# Notebook: a nanobody against germination protease

The target is germination protease from Eubacteriales, an enzyme that breaks down small spore proteins as a bacterial spore germinates. The binder is a nanobody, whose loops CDR1, CDR2 and CDR3 usually do most of the gripping. Structures and outcomes alike are computed, not measured: each effect comes from comparing the interface scores that a structure prediction model gives a mutant and its parent.

Target: MVGLGNRAITPDNIGPKAADQTMVTRHLVERVPEHFGSFRPVAALAAGVLGTTGMESGELVRAVAETLRPACVIAVDALASRSLRRVCRTIQLADTGITPGSGVGNARAALNAETLGVPVIAVGVPTVVDAATLTCDVLAEAGKGELNPAALQGAGDGLIVTPKDIDTQVHDLAKVIGYGINLALHTGLTIEDVELFLS

Starting nanobody: QVQLVETGGGSVQAGDSLTLSCAASERISGRYSIGWYRQVPGKEREPVAALPFFRSIINYADSVEGRFTISRDNAKNTMYLRMSSLKPEDTAVYYCAAIDYGNYPDLYAYWGQGTQVTVSS

Computed backbone of the complex, before any changes:
Amino acid sequence: MVGLGNRAITPDNIGPKAADQTMVTRHLVERVPEHFGSFRPVAALAAGVLGTTGMESGELVRAVAETLRPACVIAVDALASRSLRRVCRTIQLADTGITPGSGVGNARAALNAETLGVPVIAVGVPTVVDAATLTCDVLAEAGKGELNPAALQGAGDGLIVTPKDIDTQVHDLAKVIGYGINLALHTGLTIEDVELFLS
Amino acid sequence: QVQLVETGGGSVQAGDSLTLSCAASERISGRYSIGWYRQVPGKEREPVAALPFFRSIINYADSVEGRFTISRDNAKNTMYLRMSSLKPEDTAVYYCAAIDYGNYPDLYAYWGQGTQVTVSS
């Protein structure tokens, strides 16, 4: 499991928060096989971002994947929404991978089966809407027709919109994602077992 | 620091049943995996049964599977090993262990003093 995004930025920290909720077992399976030999080995990483680590997230994830040789990578990240109605309302799953920062104009190298050499399951949550997209969506709903994208050039560039309660929403969604991952990877466990492990 | 005390050891005949108890000095739920181990003099300590989460996944050594049952009582803070159809090969000192898997970088194990089980033919 890998958590993408900047931990210091609330609408971008769902990946790191989901990593904190992930039940890690790889070291237990290896070092205590008599207790954990029947467990799926799971490792988790909050990869950080170029501005805080000096490394592209993709470079770090690739290096770890080459060393650990996992059967699969689960990548969790925040997304930009095309619609205000979807912000913090959906958890999106894909097997085509993920491109960190693509929704906010900071696209990086993709994390997918081609770039990592292993299957990648992407888990995305829309936490922001770009201001130009929000303007187009509002005008369309008000019956003003579709706006020409060039007319928004320069207006609201580099501005993103997030809910006032984004901290609570991200906290709750990170827990939901964490429980989902833990129960999917450890089919013999209950929610109570996972809670005991993480407590 | 967790202290573990085993009780219930003794001498029995082949085919008999015996139940070992392991009392813990503090709560061992959450971040501890519990196990029973045994040691024959002159041999290495071997795993017998492990309960990494008190409810869901239990691991038994092949030599005891179907004869031994690990369990716990949360209210008494006590773990059990029920041993049935005992064989002379089950003669050993039995140890209870608790492994702290929550505070790393190193795994840390707490061991009891051991209890002798002797099975006569």

Residues are numbered sequentially along each chain, not by an antibody scheme. The starting nanobody has no reliably predicted position on the target, so its contacts cannot be read. It serves as the first parent, and a mutant replaces the parent only when it is predicted to bind better.

## Mutant 1

Consider tyrosine 104 to isoleucine, in CDR3, which is predicted to leave binding alone. The parent's Tyr104 has no dependable placement, and the new Ile104 only grazes the target's His27. One plausible reading is that so light a contact adds little. The parent stays.

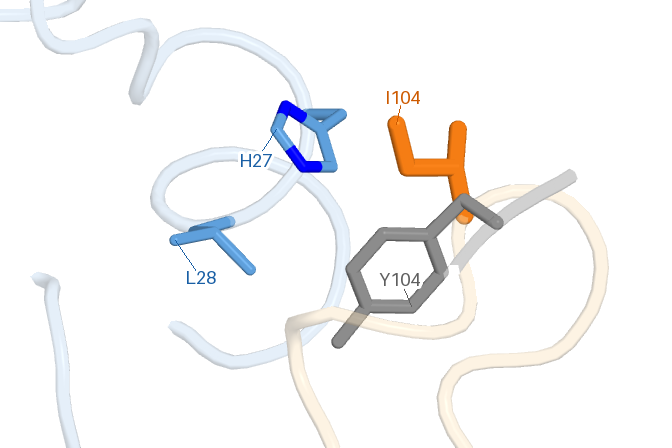
Tyrosine 104 to isoleucine, with the old side chain in gray, the new one in orange and the target's His27 and Leu28 in blue. Only one of the repeated predictions is pictured each time, with dashes for its possible hydrogen bonds; the text follows the consensus of the predictions, so the two can differ.

## Mutant 2

Phenylalanine 53 to leucine and serine 56 to asparagine in CDR2, with isoleucine 99 to glycine and leucine 107 to alanine in CDR3, together weaken predicted binding. Neither parent nor mutant settles into a trustworthy pose, so contacts cannot explain the drop. Three of the four replacements trim hydrophobic side chains, which may cost grip, but their effects are not separated. The parent stays.

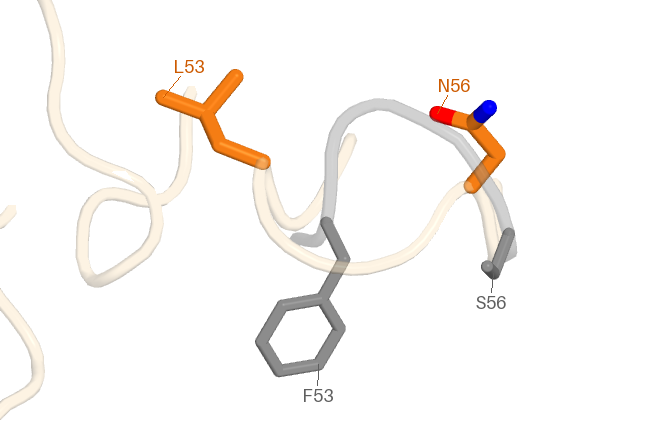
Phenylalanine 53 to leucine and serine 56 to asparagine, with the old binder laid onto the new pose and no target residue close enough to be drawn.

## Mutant 3

The binder bearing glycine 30 to leucine (CDR1), phenylalanine 53 to arginine (CDR2), tyrosine 101 to phenylalanine and leucine 107 to threonine (both CDR3) is predicted to underperform the parent. Again no placement is firm before or after. Threonine is more polar than leucine and arginine brings charge where an aromatic ring was; either could hurt, but the set cannot be untangled. The parent stays.

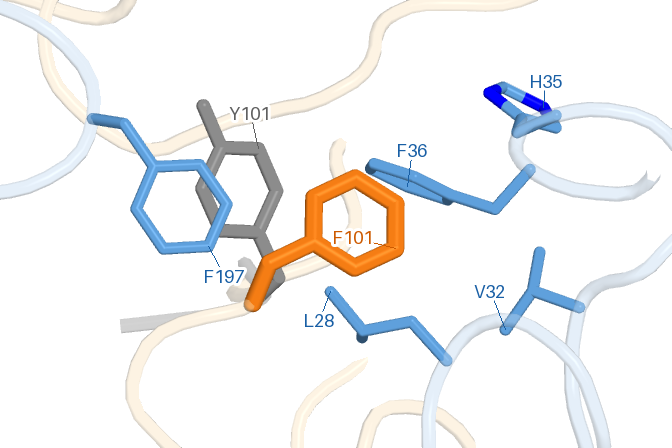
Tyrosine 101 to phenylalanine, near the target's Leu28, Val32, His35, Phe36 and Phe197.

## Mutant 4

There is reason to expect that alanine 50 to tyrosine, in CDR2, makes binding to the target weaker. This replacement stands alone, so the predicted loss belongs to it. The poses are too uncertain to show a cause, though tyrosine is far bulkier than alanine and may simply not fit. The parent stays.

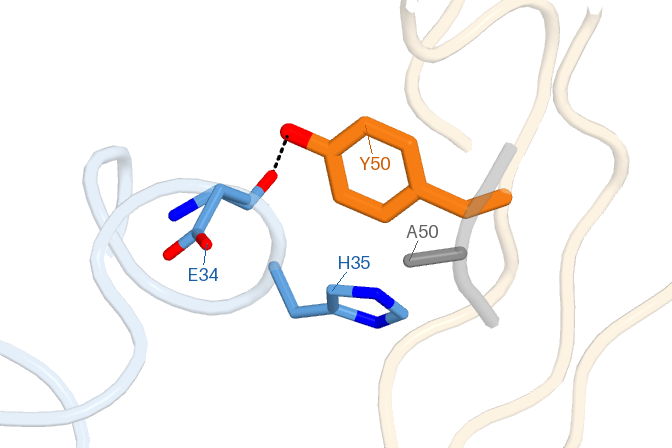
Alanine 50 to tyrosine, near the target's Glu34 and His35.

## Mutant 5

Computed serine 33 to glutamate and glycine 35 to asparagine (CDR1), with isoleucine 99 to glutamate and tyrosine 104 to proline (CDR3), against the parent: the predicted outcome is negative for binding. No contact is reliable on either side of the comparison. Two added negative charges may suit this surface poorly, but nothing here isolates them. The parent stays.

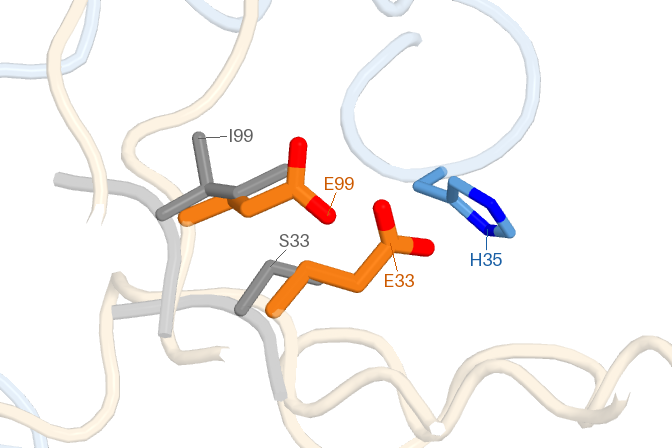
Serine 33 to glutamate and isoleucine 99 to glutamate, with the old binder laid onto the new pose, near the target's His35.

## Mutant 6

Consider leucine 107 to isoleucine, in CDR3, which is predicted to improve binding. The parent's Leu107 has no settled position; Ile107 nestles against the target's His27, Leu28, Arg31 and Val32. The two side chains are equally greasy and equal in size, so the difference probably lies in shape, with isoleucine branching nearer the backbone. This mutant becomes the parent.

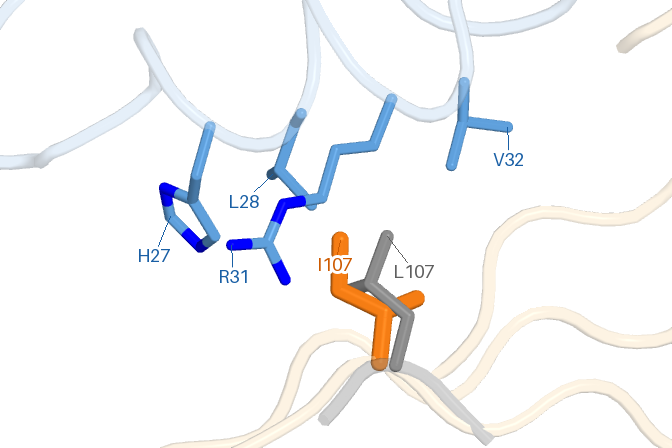
Leucine 107 to isoleucine, near the target's His27, Leu28, Arg31 and Val32.

## Mutant 7

Arginine 31 to lysine (CDR1), with proline 52 to valine and phenylalanine 54 to isoleucine (CDR2), together improve predicted binding. Arg31 has no steady contact, whereas Lys31 hydrogen-bonds to the backbone of the target's Phe197 and Ser199 and lies against Phe197 and Leu198. Val52 keeps proline's contacts with His35, Phe36 and Phe39. Ile54 sits firmly on Asp193 and Leu196, which Phe54 only brushed. Elsewhere, the binder's Arg55 gains a hydrogen bond to the backbone of Thr187 and contact with Leu189, while its Phe53 leaves Phe197. The fuller contacts may explain the gain, though no single replacement can claim it. This mutant becomes the parent.

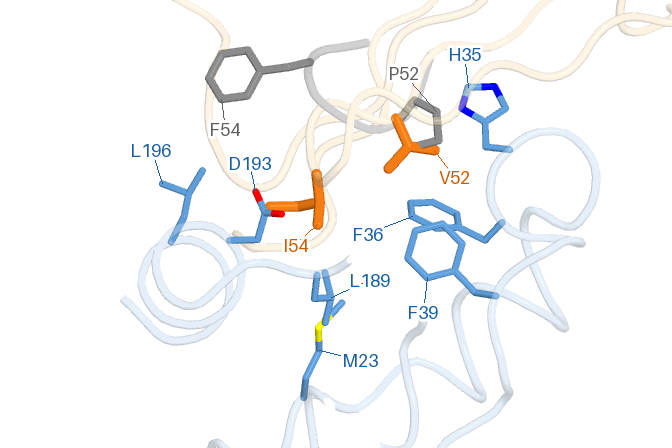
Phenylalanine 54 to isoleucine and proline 52 to valine, with the old binder laid onto the new pose, near the target's Met23, His35, Phe36, Phe39, Leu189, Asp193 and Leu196.

## Mutant 8

The binder bearing serine 33 to proline (CDR1), valine 52 to alanine (CDR2), isoleucine 99 to glutamate and isoleucine 107 to leucine (both CDR3) is predicted to underperform the parent by a wide margin. The parent's Ser33 hydrogen-bonds to the target's His35 and also touches Phe36; Val52 covers His35, Phe36 and Phe39; Ile99 lightly meets His35; Ile107 holds the His27 to Val32 stretch. The mutant has no dependable pose. Proline cannot offer serine's side-chain hydrogen bond, one possible contributor among four. The parent stays.

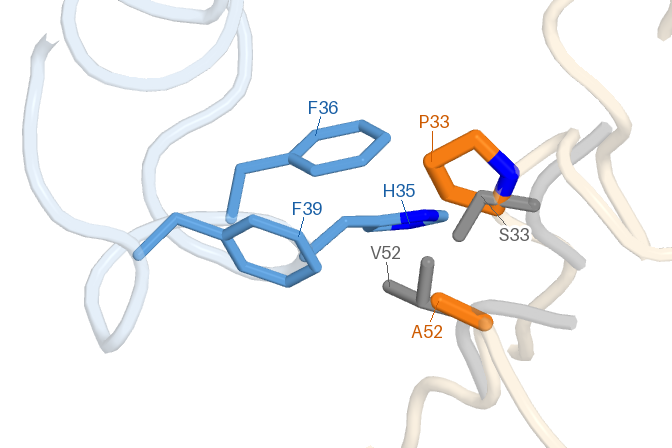
Serine 33 to proline and valine 52 to alanine, with the mutant laid onto the parent's pose, near the target's His35, Phe36 and Phe39.

## Mutant 9

There is reason to expect that glycine 30 to threonine and serine 33 to histidine (CDR1), with arginine 55 to lysine and asparagine 59 to glutamine (CDR2), make binding to the target much weaker. In the parent, Gly30 skims the target's Leu196, Ser33 bonds to His35, Arg55 bonds to the backbone of Thr187, and Asn59 bonds to the backbone of His35. None of these survives in a reliable pose. Histidine is much larger than serine, so crowding is a fair suspicion, not a finding. The parent stays.

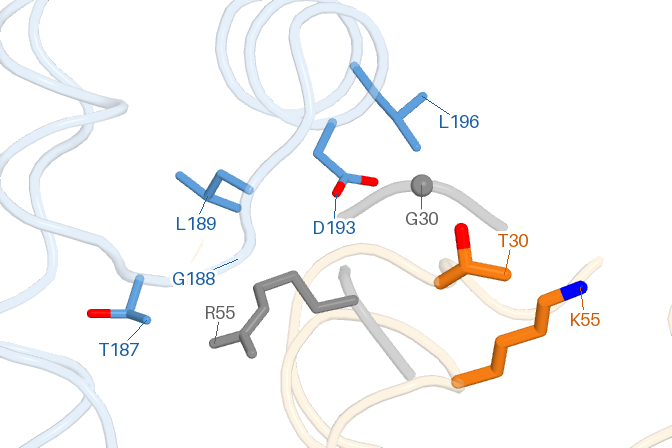
Arginine 55 to lysine and glycine 30 to threonine, with the mutant laid onto the parent's pose, near the target's Thr187, Gly188, Leu189, Asp193 and Leu196.

## Mutant 10

Computed serine 33 to leucine (CDR1), arginine 55 to asparagine (CDR2), isoleucine 99 to proline and tyrosine 101 to phenylalanine (both CDR3) against the parent: the predicted outcome is strongly negative for binding. The parent's Tyr101 rests on the target's Leu28, Phe36 and Phe197, and the mutant keeps no trustworthy contact there or elsewhere. Leucine cannot make the hydrogen bond Ser33 makes to His35, which may be part of the cost. The parent stays.

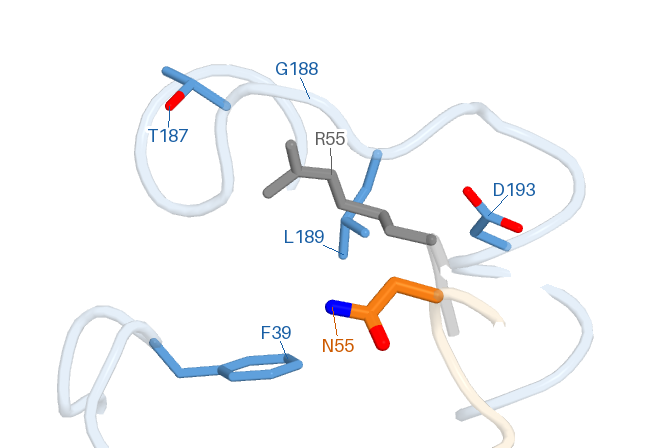
Arginine 55 to asparagine, near the target's Phe39, Thr187, Gly188, Leu189 and Asp193.

## Mutant 11

Consider isoleucine 107 to leucine, in CDR3, which is predicted to worsen binding. Ile107 touches the target's His27, Leu28, Arg31 and Val32; Leu107 keeps only Leu28 and Arg31. The binder's Ile54 picks up Phe197, apparently without making up the difference. With one replacement made, the loss is its own, and the poorer fit of leucine's shape is a reasonable inference. The parent stays.

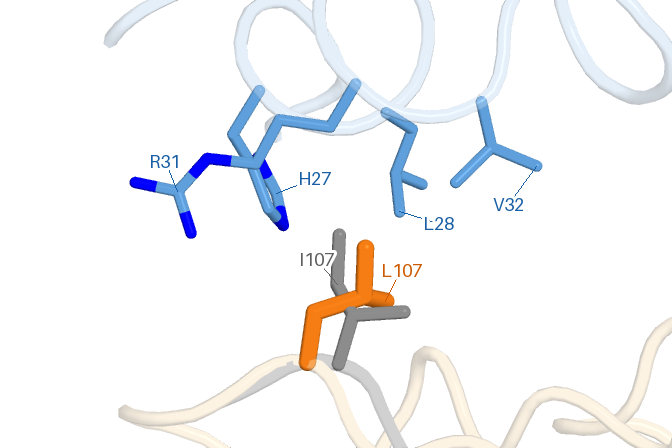
Isoleucine 107 to leucine, near the target's His27, Leu28, Arg31 and Val32.

## Mutant 12

Glycine 35 to lysine (CDR1), isoleucine 54 to alanine (CDR2), tyrosine 101 to arginine and isoleucine 107 to leucine (both CDR3) together greatly weaken predicted binding. Gly35 lightly meets the target's His35, Ile54 covers Asp193 and Leu196, and Tyr101 lies on Leu28, Phe36 and Phe197; the mutant holds no firm pose. Arginine puts charge where an aromatic ring met largely hydrophobic neighbors, a likely but unisolated cost. The parent stays.

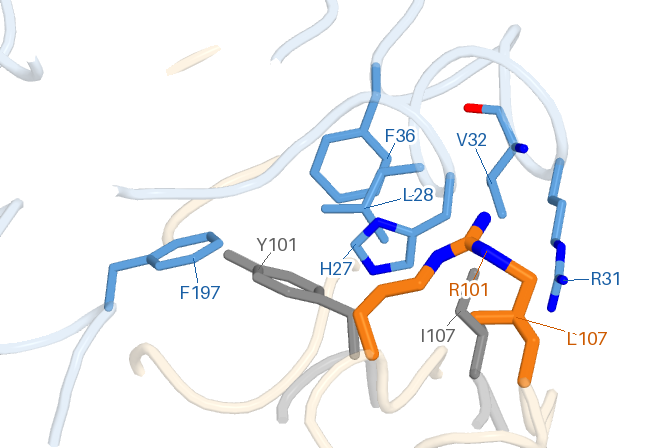
Tyrosine 101 to arginine and isoleucine 107 to leucine, with the mutant laid onto the parent's pose, near the target's His27, Leu28, Arg31, Val32, Phe36 and Phe197.

## Mutant 13

The binder bearing isoleucine 28 to leucine and isoleucine 34 to valine (CDR1), serine 56 to glycine (CDR2) and aspartate 100 to arginine (CDR3) is predicted to outperform the parent. Position 34 grazes the target's His35 before and after; the other three make no steady contact either way. Nearby, the binder's Lys31 trades its Phe197 contacts for Ser199, and Ile54 gains Phe39 and Phe197 but leaves Leu196. These mixed shifts do not explain the gain. This mutant becomes the parent.

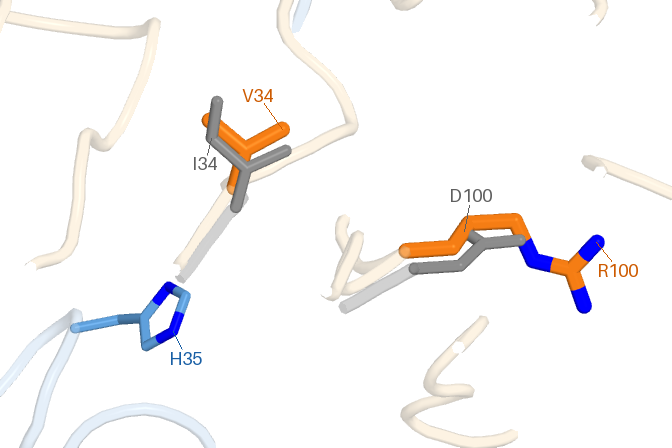
Isoleucine 34 to valine and aspartate 100 to arginine, near the target's His35.

## Mutant 14

There is reason to expect that glycine 30 to serine (CDR1), arginine 55 to glycine (CDR2), isoleucine 99 to valine and proline 105 to glycine (both CDR3) make binding to the target stronger. Position 30 still skims the target's Leu196. Arg55 gives up broad contact, including its bond to the backbone of Thr187, and Gly55 only brushes Leu189 and Asp193. Residue 99 moves from Val32 to His35, and Gly105 gains a backbone hydrogen bond to the target's Arg31. Lys31 regains Phe197 and Ile54 regains Leu196, while Ser33 leaves Phe36. Glycine's flexibility at 105 may help, but the credit is shared. This mutant becomes the parent.

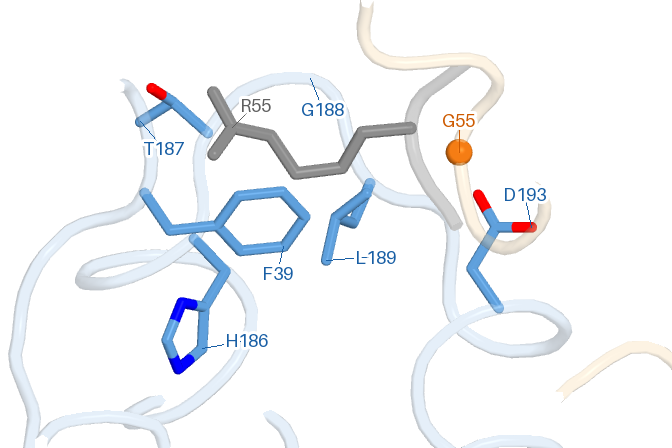
Arginine 55 to glycine, near the target's Phe39, His186, Thr187, Gly188, Leu189 and Asp193.

## Mutant 15

Computed glycine 35 to threonine (CDR1), alanine 50 to proline and isoleucine 57 to leucine (CDR2), and glycine 105 to leucine (CDR3) against the parent: the predicted outcome is strongly negative for binding. Ala50 sits on the target's His35, Ile57 on Phe39 and Leu189, and Gly105 bonds to Arg31 through its backbone. No reliable pose remains. Each replacement except isoleucine to leucine adds bulk, so crowding may contribute. The parent stays.

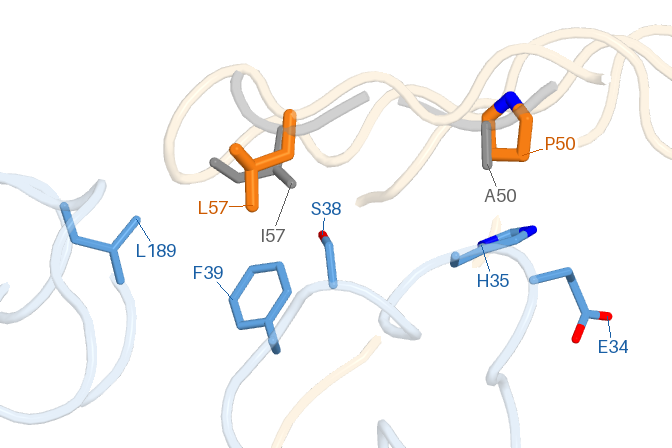
Isoleucine 57 to leucine and alanine 50 to proline, near the target's Glu34, His35, Ser38, Phe39 and Leu189.

## Mutant 16

Consider asparagine 59 to aspartate, in CDR2, which is predicted to leave binding alone. Asn59 hydrogen-bonds to the backbone of the target's His35 and to Ser38; Asp59 merely grazes Glu34, and the binder's Tyr37 loses its bond to Glu34. Ser33 regains Phe36. Negative charge beside Glu34 looks unfavorable, so the contacts alone do not explain the level result. The parent stays.

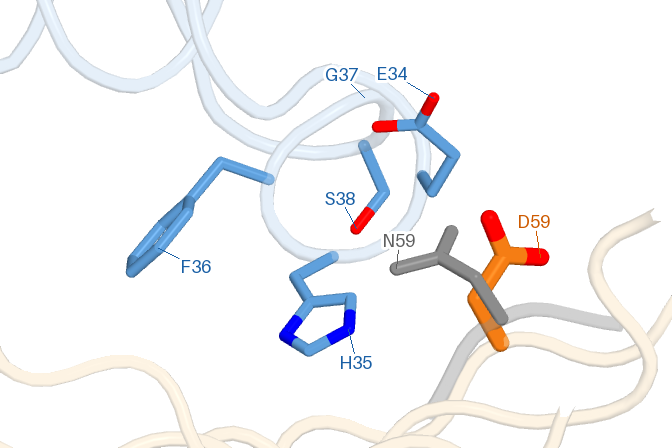
Asparagine 59 to aspartate, near the target's Glu34, His35, Phe36, Gly37 and Ser38.

## The best design

Mutant 14 is the overall best, predicted to bind far better than the starting nanobody, and with a confident modelled interface.

Final nanobody: QVQLVETGGGSVQAGDSLTLSCAASERLSSKYSVGWYRQVPGKEREPVAALVFIGGIINYADSVEGRFTISRDNAKNTMYLRMSSLKPEDTAVYYCAAVRYGNYGDIYAYWGQGTQVTVSS

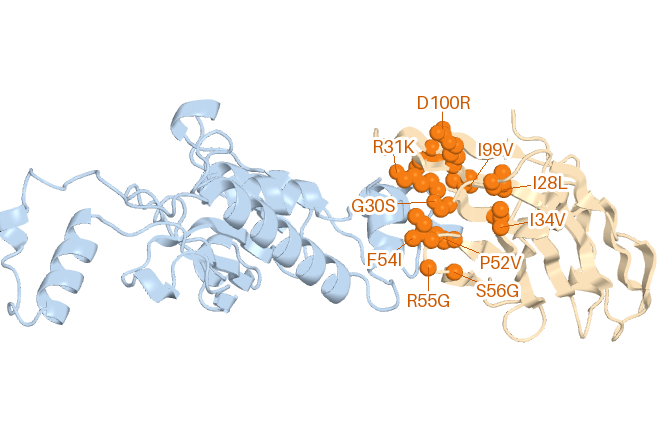
The whole final complex, with the target pale blue, the binder pale orange and the side chains that differ from the start shown as orange spheres.

## What this target wants from a binder

The predictions favor a snug, mostly hydrophobic surface with a few well-placed polar groups. The clearest lesson is at binder position 107, where isoleucine beats leucine in both directions when changed alone, against the target's Leu28, Arg31 and Val32. Position 50 favors small alanine beside His35: tyrosine alone is worse, and proline appears only in a failed set.

Other preferences are less certain because replacements came together. Valine 52 and isoleucine 54 and 57 supply hydrophobic cover for Phe36, Phe39, Leu189, Leu196 and Phe197. Tyrosine 101 offers an aromatic ring to Leu28, Phe36 and Phe197; sets with phenylalanine or arginine there do worse. Position 99 accepts isoleucine or valine, while sets carrying glutamate, glycine or proline fall behind.

Among polar positions, serine 33 meets His35, and lysine 31 reaches the backbone of Phe197 and Ser199. Asparagine 59 bonds well on paper, yet aspartate is predicted to do equally well. Glycine suits positions 35, 55 and 105 in the best design, and bulk at 35 or 105 appears only in sets that fail. The predictions therefore favor keeping these spots small, and avoiding charge or bulk where the binder meets His35 and the hydrophobic patch.